# Mutations in a minibinder against HisF

The target was the imidazole glycerol phosphate synthase subunit HisF from Gammaproteobacteria.

Target sequence: MIFRSASQAGSKAFEDASQILTFGADKISINSPALADPDLISRLADRFGVQCIVVGIDTWFDVESDSYQVYQFTGDEQRTKATTWQTVDWVKEVQKRGAGEIVLNMMNQDGVRNGYDLRQLKLIRDVCHVPLIASGGAGTPEHFLEAFRDADVDGALAASVFHKQIINIGDLKRYLSQQGVEIRLC

Starting binder sequence: MSRLRFLASDDEEGIEEMIDALEDALEILRRLRRMRVSKKRIELYAAILDEDGDIVDSASLTIELGDDEEDYNRSIDEAIDEVREAIRELRRRR

Backbone model:
Amino acid sequence: MIFRSASQAGSKAFEDASQILTFGADKISINSPALADPDLISRLADRFGVQCIVVGIDTWFDVESDSYQVYQFTGDEQRTKATTWQTVDWVKEVQKRGAGEIVLNMMNQDGVRNGYDLRQLKLIRDVCHVPLIASGGAGTPEHFLEAFRDADVDGALAASVFHKQIINIGDLKRYLSQQGVEIRLC
Amino acid sequence: MSRLRFLASDDEEGIEEMIDALEDALEILRRLRRMRVSKKRIELYAAILDEDGDIVDSASLTIELGDDEEDYNRSIDEAIDEVREAIRELRRRR
């Protein structure tokens, strides 16, 4: 499965995501483009089906407001910023617009390896009626077990690795053209 | 029933990271075999992120689980075999 955040809004974001799915990706993940234009979720879902559309959500517990808030551009410290969305409200909105799966990236726990925010996962599970994937915070297999047992998630990120590299469009296009053949190579 | 799909970069670092992620998936599968979740379908994936937080490499494993013990165990065991074969293939490429 391939998740990609498109950085541009409007018709270019739709075209880029459509090409990824047309070239045989099972699902596409969008994050910041959906925040910039939530109609993108509905347009992609109408074209390809809700089961193909994953919305990634970066969530942060804000002590001042005592709430979980959605952030965007979280891969770049200079661009990372809060949105006006509380996480519960955005989870409801993306489902209404046609998201078929949600990946919840718990920023406070990400890279700390002390486990998931089980309280948040339980809160989100109550309003999330599509597959819910836990991300951020896992350091041991027991942490994954907690998410399934205690928060009733549908999946979890198995990798705990963050590493930096520069992506270009050519590499992504080549990857998509090779998908499905590569269980024995790459 | 299970289906493993993955992309790995050609460089040695990307291959090593994907192997590590797939080994983590094996441990989760062993735990799920013992724990026996009641879901009919689960999804595990490993992702390698770039500096912007975008996924550049991924493996995804979707498992359709049966209700009875034999079908459940078979589905998990098949997923384990697929992941082990993927790890062996990636190791041959290093």

Nothing was measured in a lab: both the structures and the effects of the mutations were computed predictions.

1. The first round tested K39Y in a binder loop. K39 formed salt bridges with target D152 and D154 and hydrogen-bonded to the D152 backbone, although it lay near target R125. The variant ranked far lower than the starting baseline. It could not be placed reliably on the target, but tyrosine presumably removed a charge suited to this acidic patch.

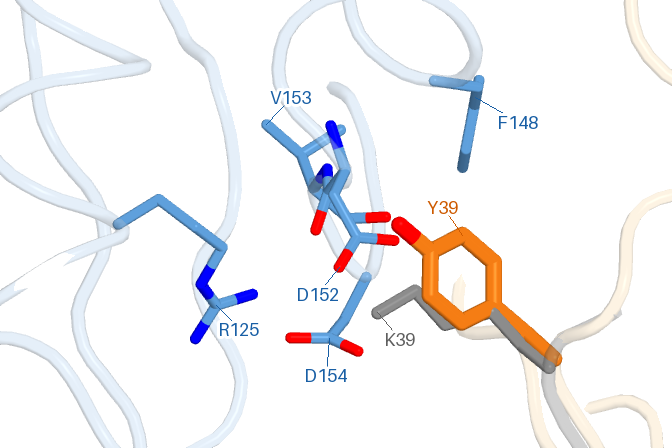
K39Y overlaid on the starting pose near target R125, D152 and D154, with the old side chain gray, the new one orange and target residues blue. Only one of the repeated predictions is pictured each time, with dashes for its possible hydrogen bonds; the discussion ignores those that don't recur across predictions.

2. L49F changed a leucine in the binder's first strand that rested against target F162. The ranking was essentially unchanged, and the baseline stayed. Phenylalanine touched target S160 and F162 and made backbone hydrogen bonds with V161 and H163, but these extra contacts brought no evident advantage.

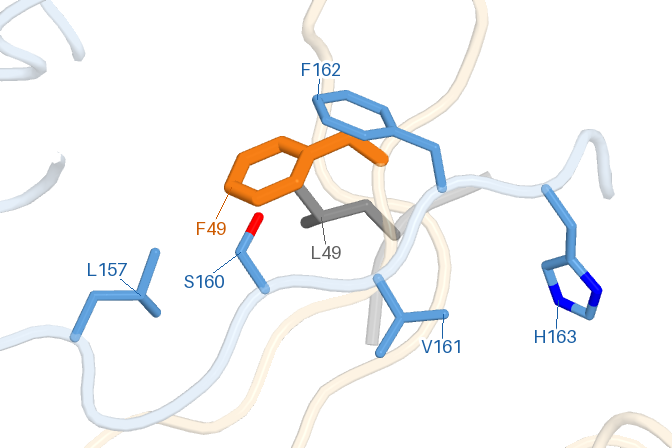
L49F beside target S160, V161, F162 and H163.

3. In the binder's second strand, S58L replaced a serine with no consistent target contact. It ranked level with the baseline and was not kept. Leucine reached target F3, and binder A47 met target L157, though the added nonpolar contact apparently counted for little.

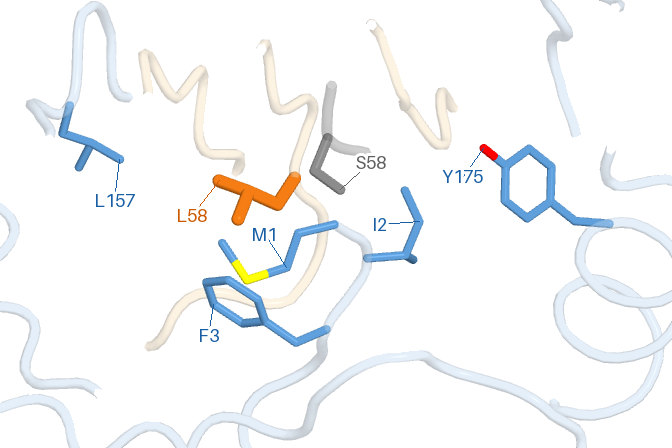
S58L with target M1, F3 and L157.

4. This round combined M35E and I48V. Binder M35, in a loop, lay against target L145 and R149, while I48 in the first strand touched target H163. The pair gave a large predicted gain and became the baseline. E35 retained the L145 contact and formed a salt bridge with R149, V48 touched target V161 as well as H163, and the binder shifted. The new charge pair is a plausible explanation, but neither mutation was tested alone.

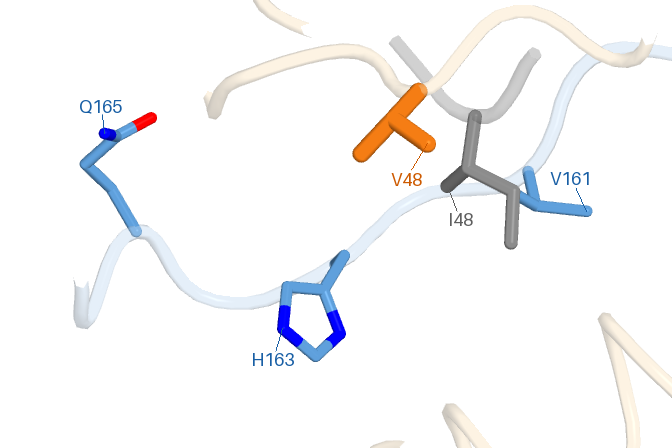
I48V with target V161, H163 and Q165.

5. Next came S58I, at a binder serine that now only grazed target M1 and I2. It outperformed the baseline in silico and was carried forward. Isoleucine packed against target F3, and in the adjusted pose binder A47 made backbone hydrogen bonds with target A158 and S160. Leucine had also reached F3, so that contact alone seems insufficient. Isoleucine's preference for strands may have helped, although the two were tested on different baselines.

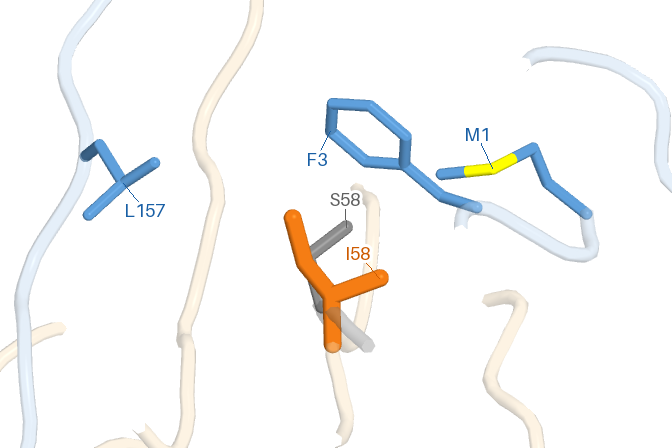
S58I alongside target M1, F3 and L157.

6. Y45R altered the binder's first strand, where tyrosine contacted target M1, F3, I133 and L157 and hydrogen-bonded to E101. The calculation disfavored it, and Y45 stayed. Arginine kept the I133 and L157 contacts and formed a salt bridge with E101, but lost M1 and F3 as the pose moved. It also approached target K27, so repulsion and the missing ring probably outweighed the new charge pair.

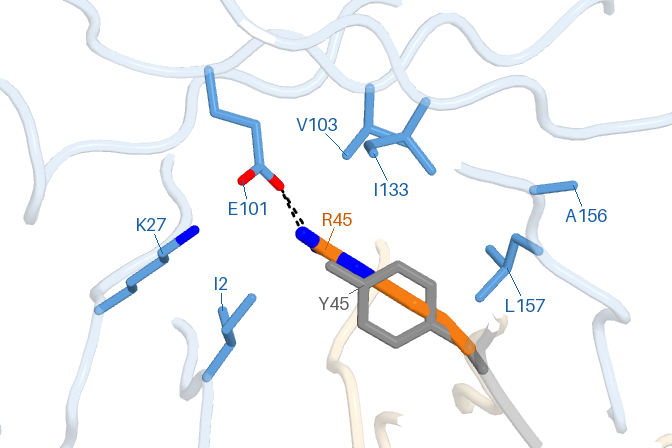
Y45R near target K27, E101, I133 and L157, with the earlier binder overlaid on the new pose.

7. V56Q changed a residue in the binder's second strand that had a backbone hydrogen bond to target R4. The outcome was neutral, and valine was retained. Glutamine preserved that bond, which plausibly did not depend on the side chain. Elsewhere, binder D52 gained backbone bonds with target T74 and G75, while binder V37 left target F148.

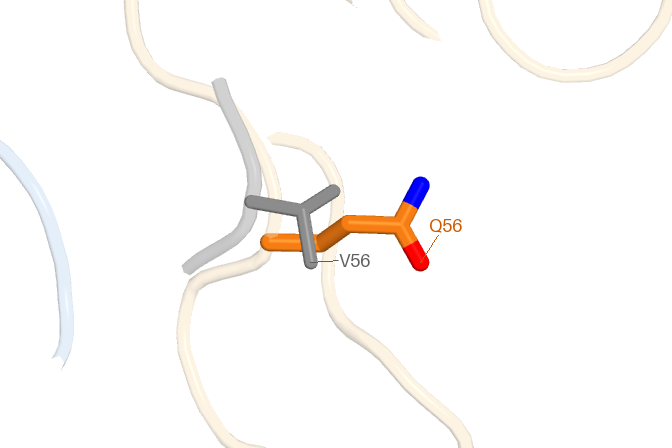
V56Q, with no target residue near enough to be drawn.

8. Two binder loop mutations, R5V and E35M, were made together. R5 touched target M1, and E35 held its contacts with target L145 and R149. The variant ranked far worse and was dropped. The binder shifted, V5 scarcely reached M1, and M35 touched L145 and R149 without a salt bridge. Together with round 4, this suggests that the charge at position 35 mattered, though R5V may have contributed.

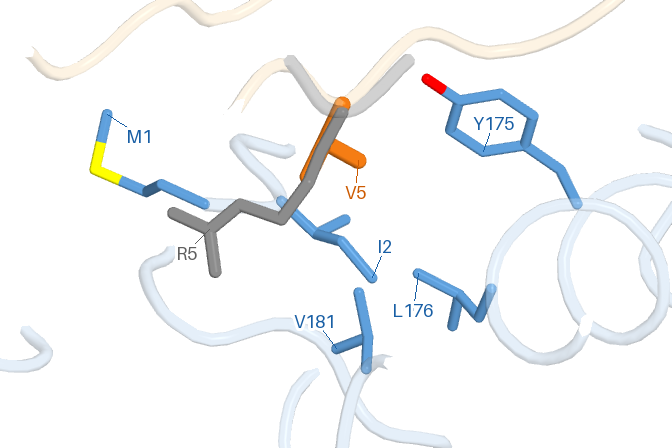
R5V near target M1, I2 and Y175, with the earlier binder overlaid on the new pose.

9. Y45V exchanged the binder tyrosine that spanned target M1, F3, E101, I133 and L157. The result was a large predicted loss, so the baseline stood. Valine still touched I133 and L157 and paired with the backbone of target A156 and A158, but the pose moved. It was probably too short to reach M1 and F3, and it had no hydroxyl to offer E101.

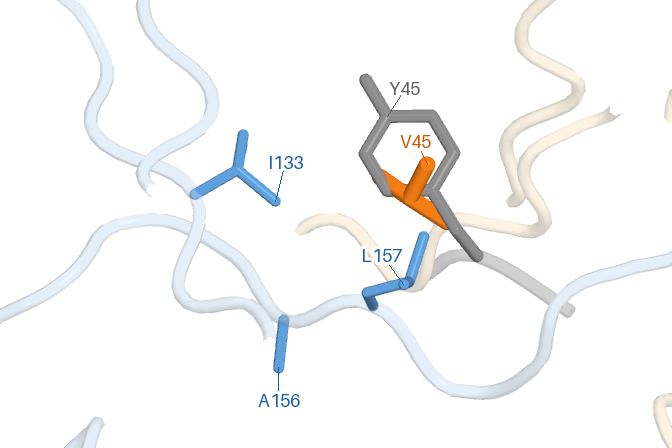
Y45V near target I133, A156 and L157, with the earlier binder overlaid on the new pose.

10. In the binder's first helix, G14Y replaced a glycine that lacked a regular partner on the target. The calculation favored it, and it became the baseline. Tyrosine lay against target F162, while binder D11 gained a salt bridge with target K164 and binder E13 hydrogen-bonded to the backbone of target H163. Aromatic packing may have seated this end of the helix, and replacing glycine may also have steadied it.

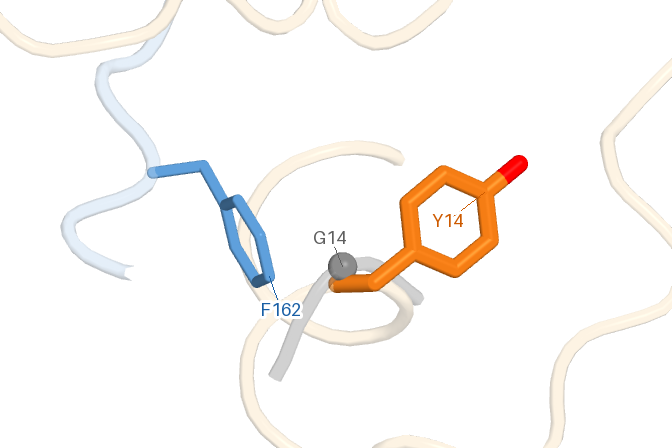
G14Y beside target F162.

11. In the same helix, E17F replaced a glutamate that touched target S160 and V161 and had a backbone hydrogen bond to S160. It underperformed by a wide margin in silico and was discarded. Phenylalanine touched both residues, but the hydrogen bond disappeared, the pose shifted, and binder D11 and E13 lost their bonds to target K164 and H163. The rigid ring may have displaced the helix.

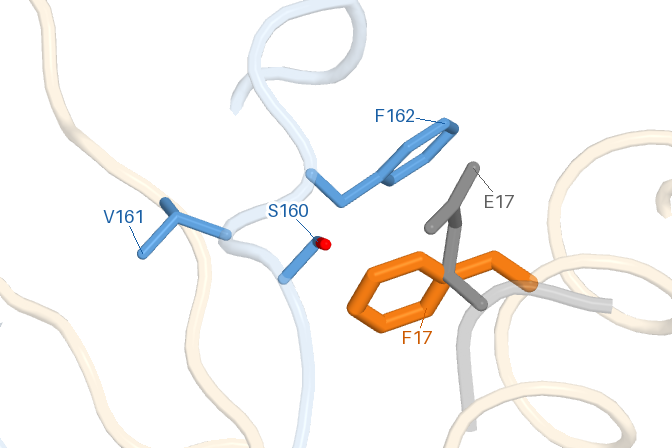
E17F with target S160, V161 and F162.

12. Y14V substituted the binder tyrosine lying against target F162. This ranked far lower, and Y14 remained. Valine still touched F162, but the binder moved, and its D11 and E13 again parted from target K164 and H163. Merely touching F162 was apparently not enough: valine offers less surface than a ring and is less comfortable in a helix.

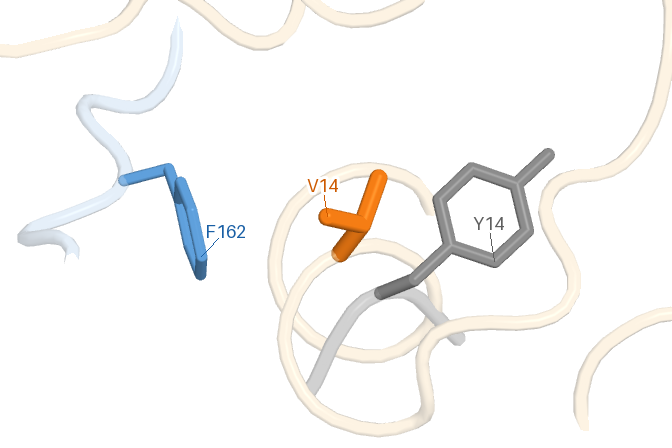
Y14V next to target F162.

13. A47G removed a methyl group in the binder's first strand that contacted target L157. The ranking hardly moved, and alanine stayed. Glycine lost the L157 contact but maintained the backbone hydrogen bonds with target A158 and S160, suggesting that the main chain mattered more here than the methyl.

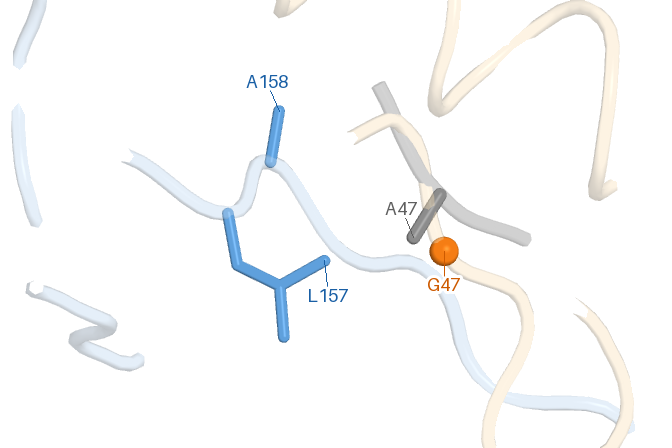
A47G with target L157 and A158.

14. A21G made the same substitution in the binder's first helix, where alanine only brushed target A158 and S160. It was strongly disfavored by the calculation and was not adopted. Glycine still skimmed A158, and the contacts do not explain so large an effect. Glycine's flexibility may have destabilized the helix.

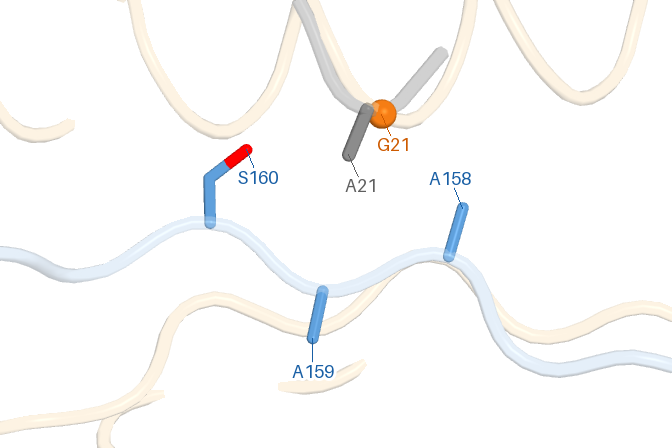
A21G near target A158, A159 and S160.

15. Y45V was tried again, on the baseline that now carried Y14. Here binder Y45 contacted target F3, I133 and L157 and hydrogen-bonded to K27 and E101. The variant ranked far worse and was set aside. In a shifted pose, valine kept only the L157 contact and its backbone pairing, again pointing to a need for tyrosine's reach and polar tip.

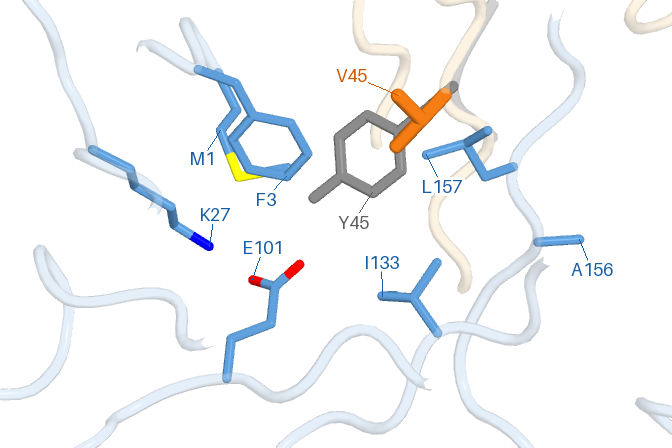
Y45V among target F3, K27, E101, I133 and L157.

16. This round paired D11V with A47L. Binder D11, in a loop, touched target F162 and formed a salt bridge with K164, while binder A47 touched target L157 and paired with A158 and S160. The combination produced a large predicted loss and was rejected. V11 instead met target L172 and Y175, and L47 still touched L157 but paired with target A159 and V161. The strand had slipped by one residue, perhaps from leucine's bulk, the missing salt bridge or both.

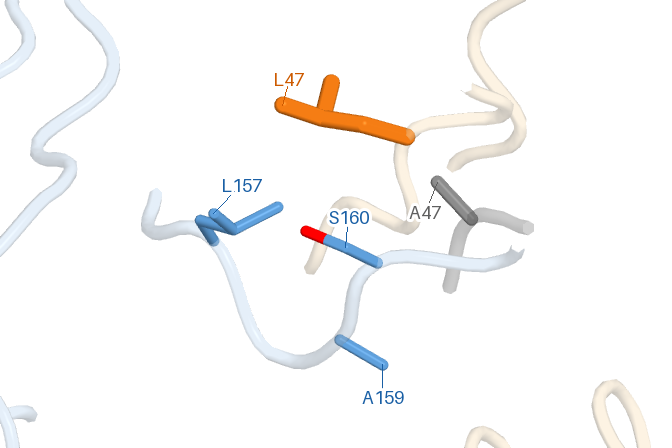
A47L near target L157, A159 and S160, with the earlier binder overlaid on the new pose.

The best design was the baseline from round 10, carrying G14Y, M35E, I48V and S58I. It ranked far higher than the start, and its interface was confidently predicted.

Final binder sequence: MSRLRFLASDDEEYIEEMIDALEDALEILRRLRRERVSKKRIELYAAVLDEDGDIVDIASLTIELGDDEEDYNRSIDEAIDEVREAIRELRRRR

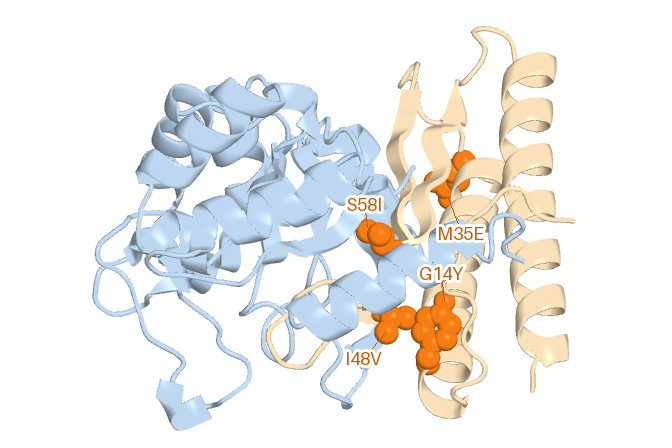
The final complex, with the target pale blue, the binder pale orange and side chains that differ from the start as orange spheres.

The predictions favored a binder whose first strand paired with the target backbone between D154 and F162, through binder E43, Y45, A47 and L49. Position 45 did best as tyrosine, which combined packing against target F3, I133 and L157 with hydrogen bonds to K27 and E101. Binder position 47 tolerated alanine or glycine, and isoleucine at 58 added packing against target F3.

Around that strand, the calculation favored tyrosine at binder position 14 against target F162, with glutamate at 17 and alanine at 21 in the same helix. It also favored designs with complementary charges: binder K39 opposite target D152 and D154 and, less certainly because they were changed only in double mutants, binder E35 and D11 opposite target R149 and K164.

The predictions argued against aromatic replacements at binder positions 17 and 39, valine at 14 or 45, arginine at 45 and glycine at 21, and possibly against bulk at 47. Extra contacts alone, as with L49F and S58L, did not ensure a predicted gain.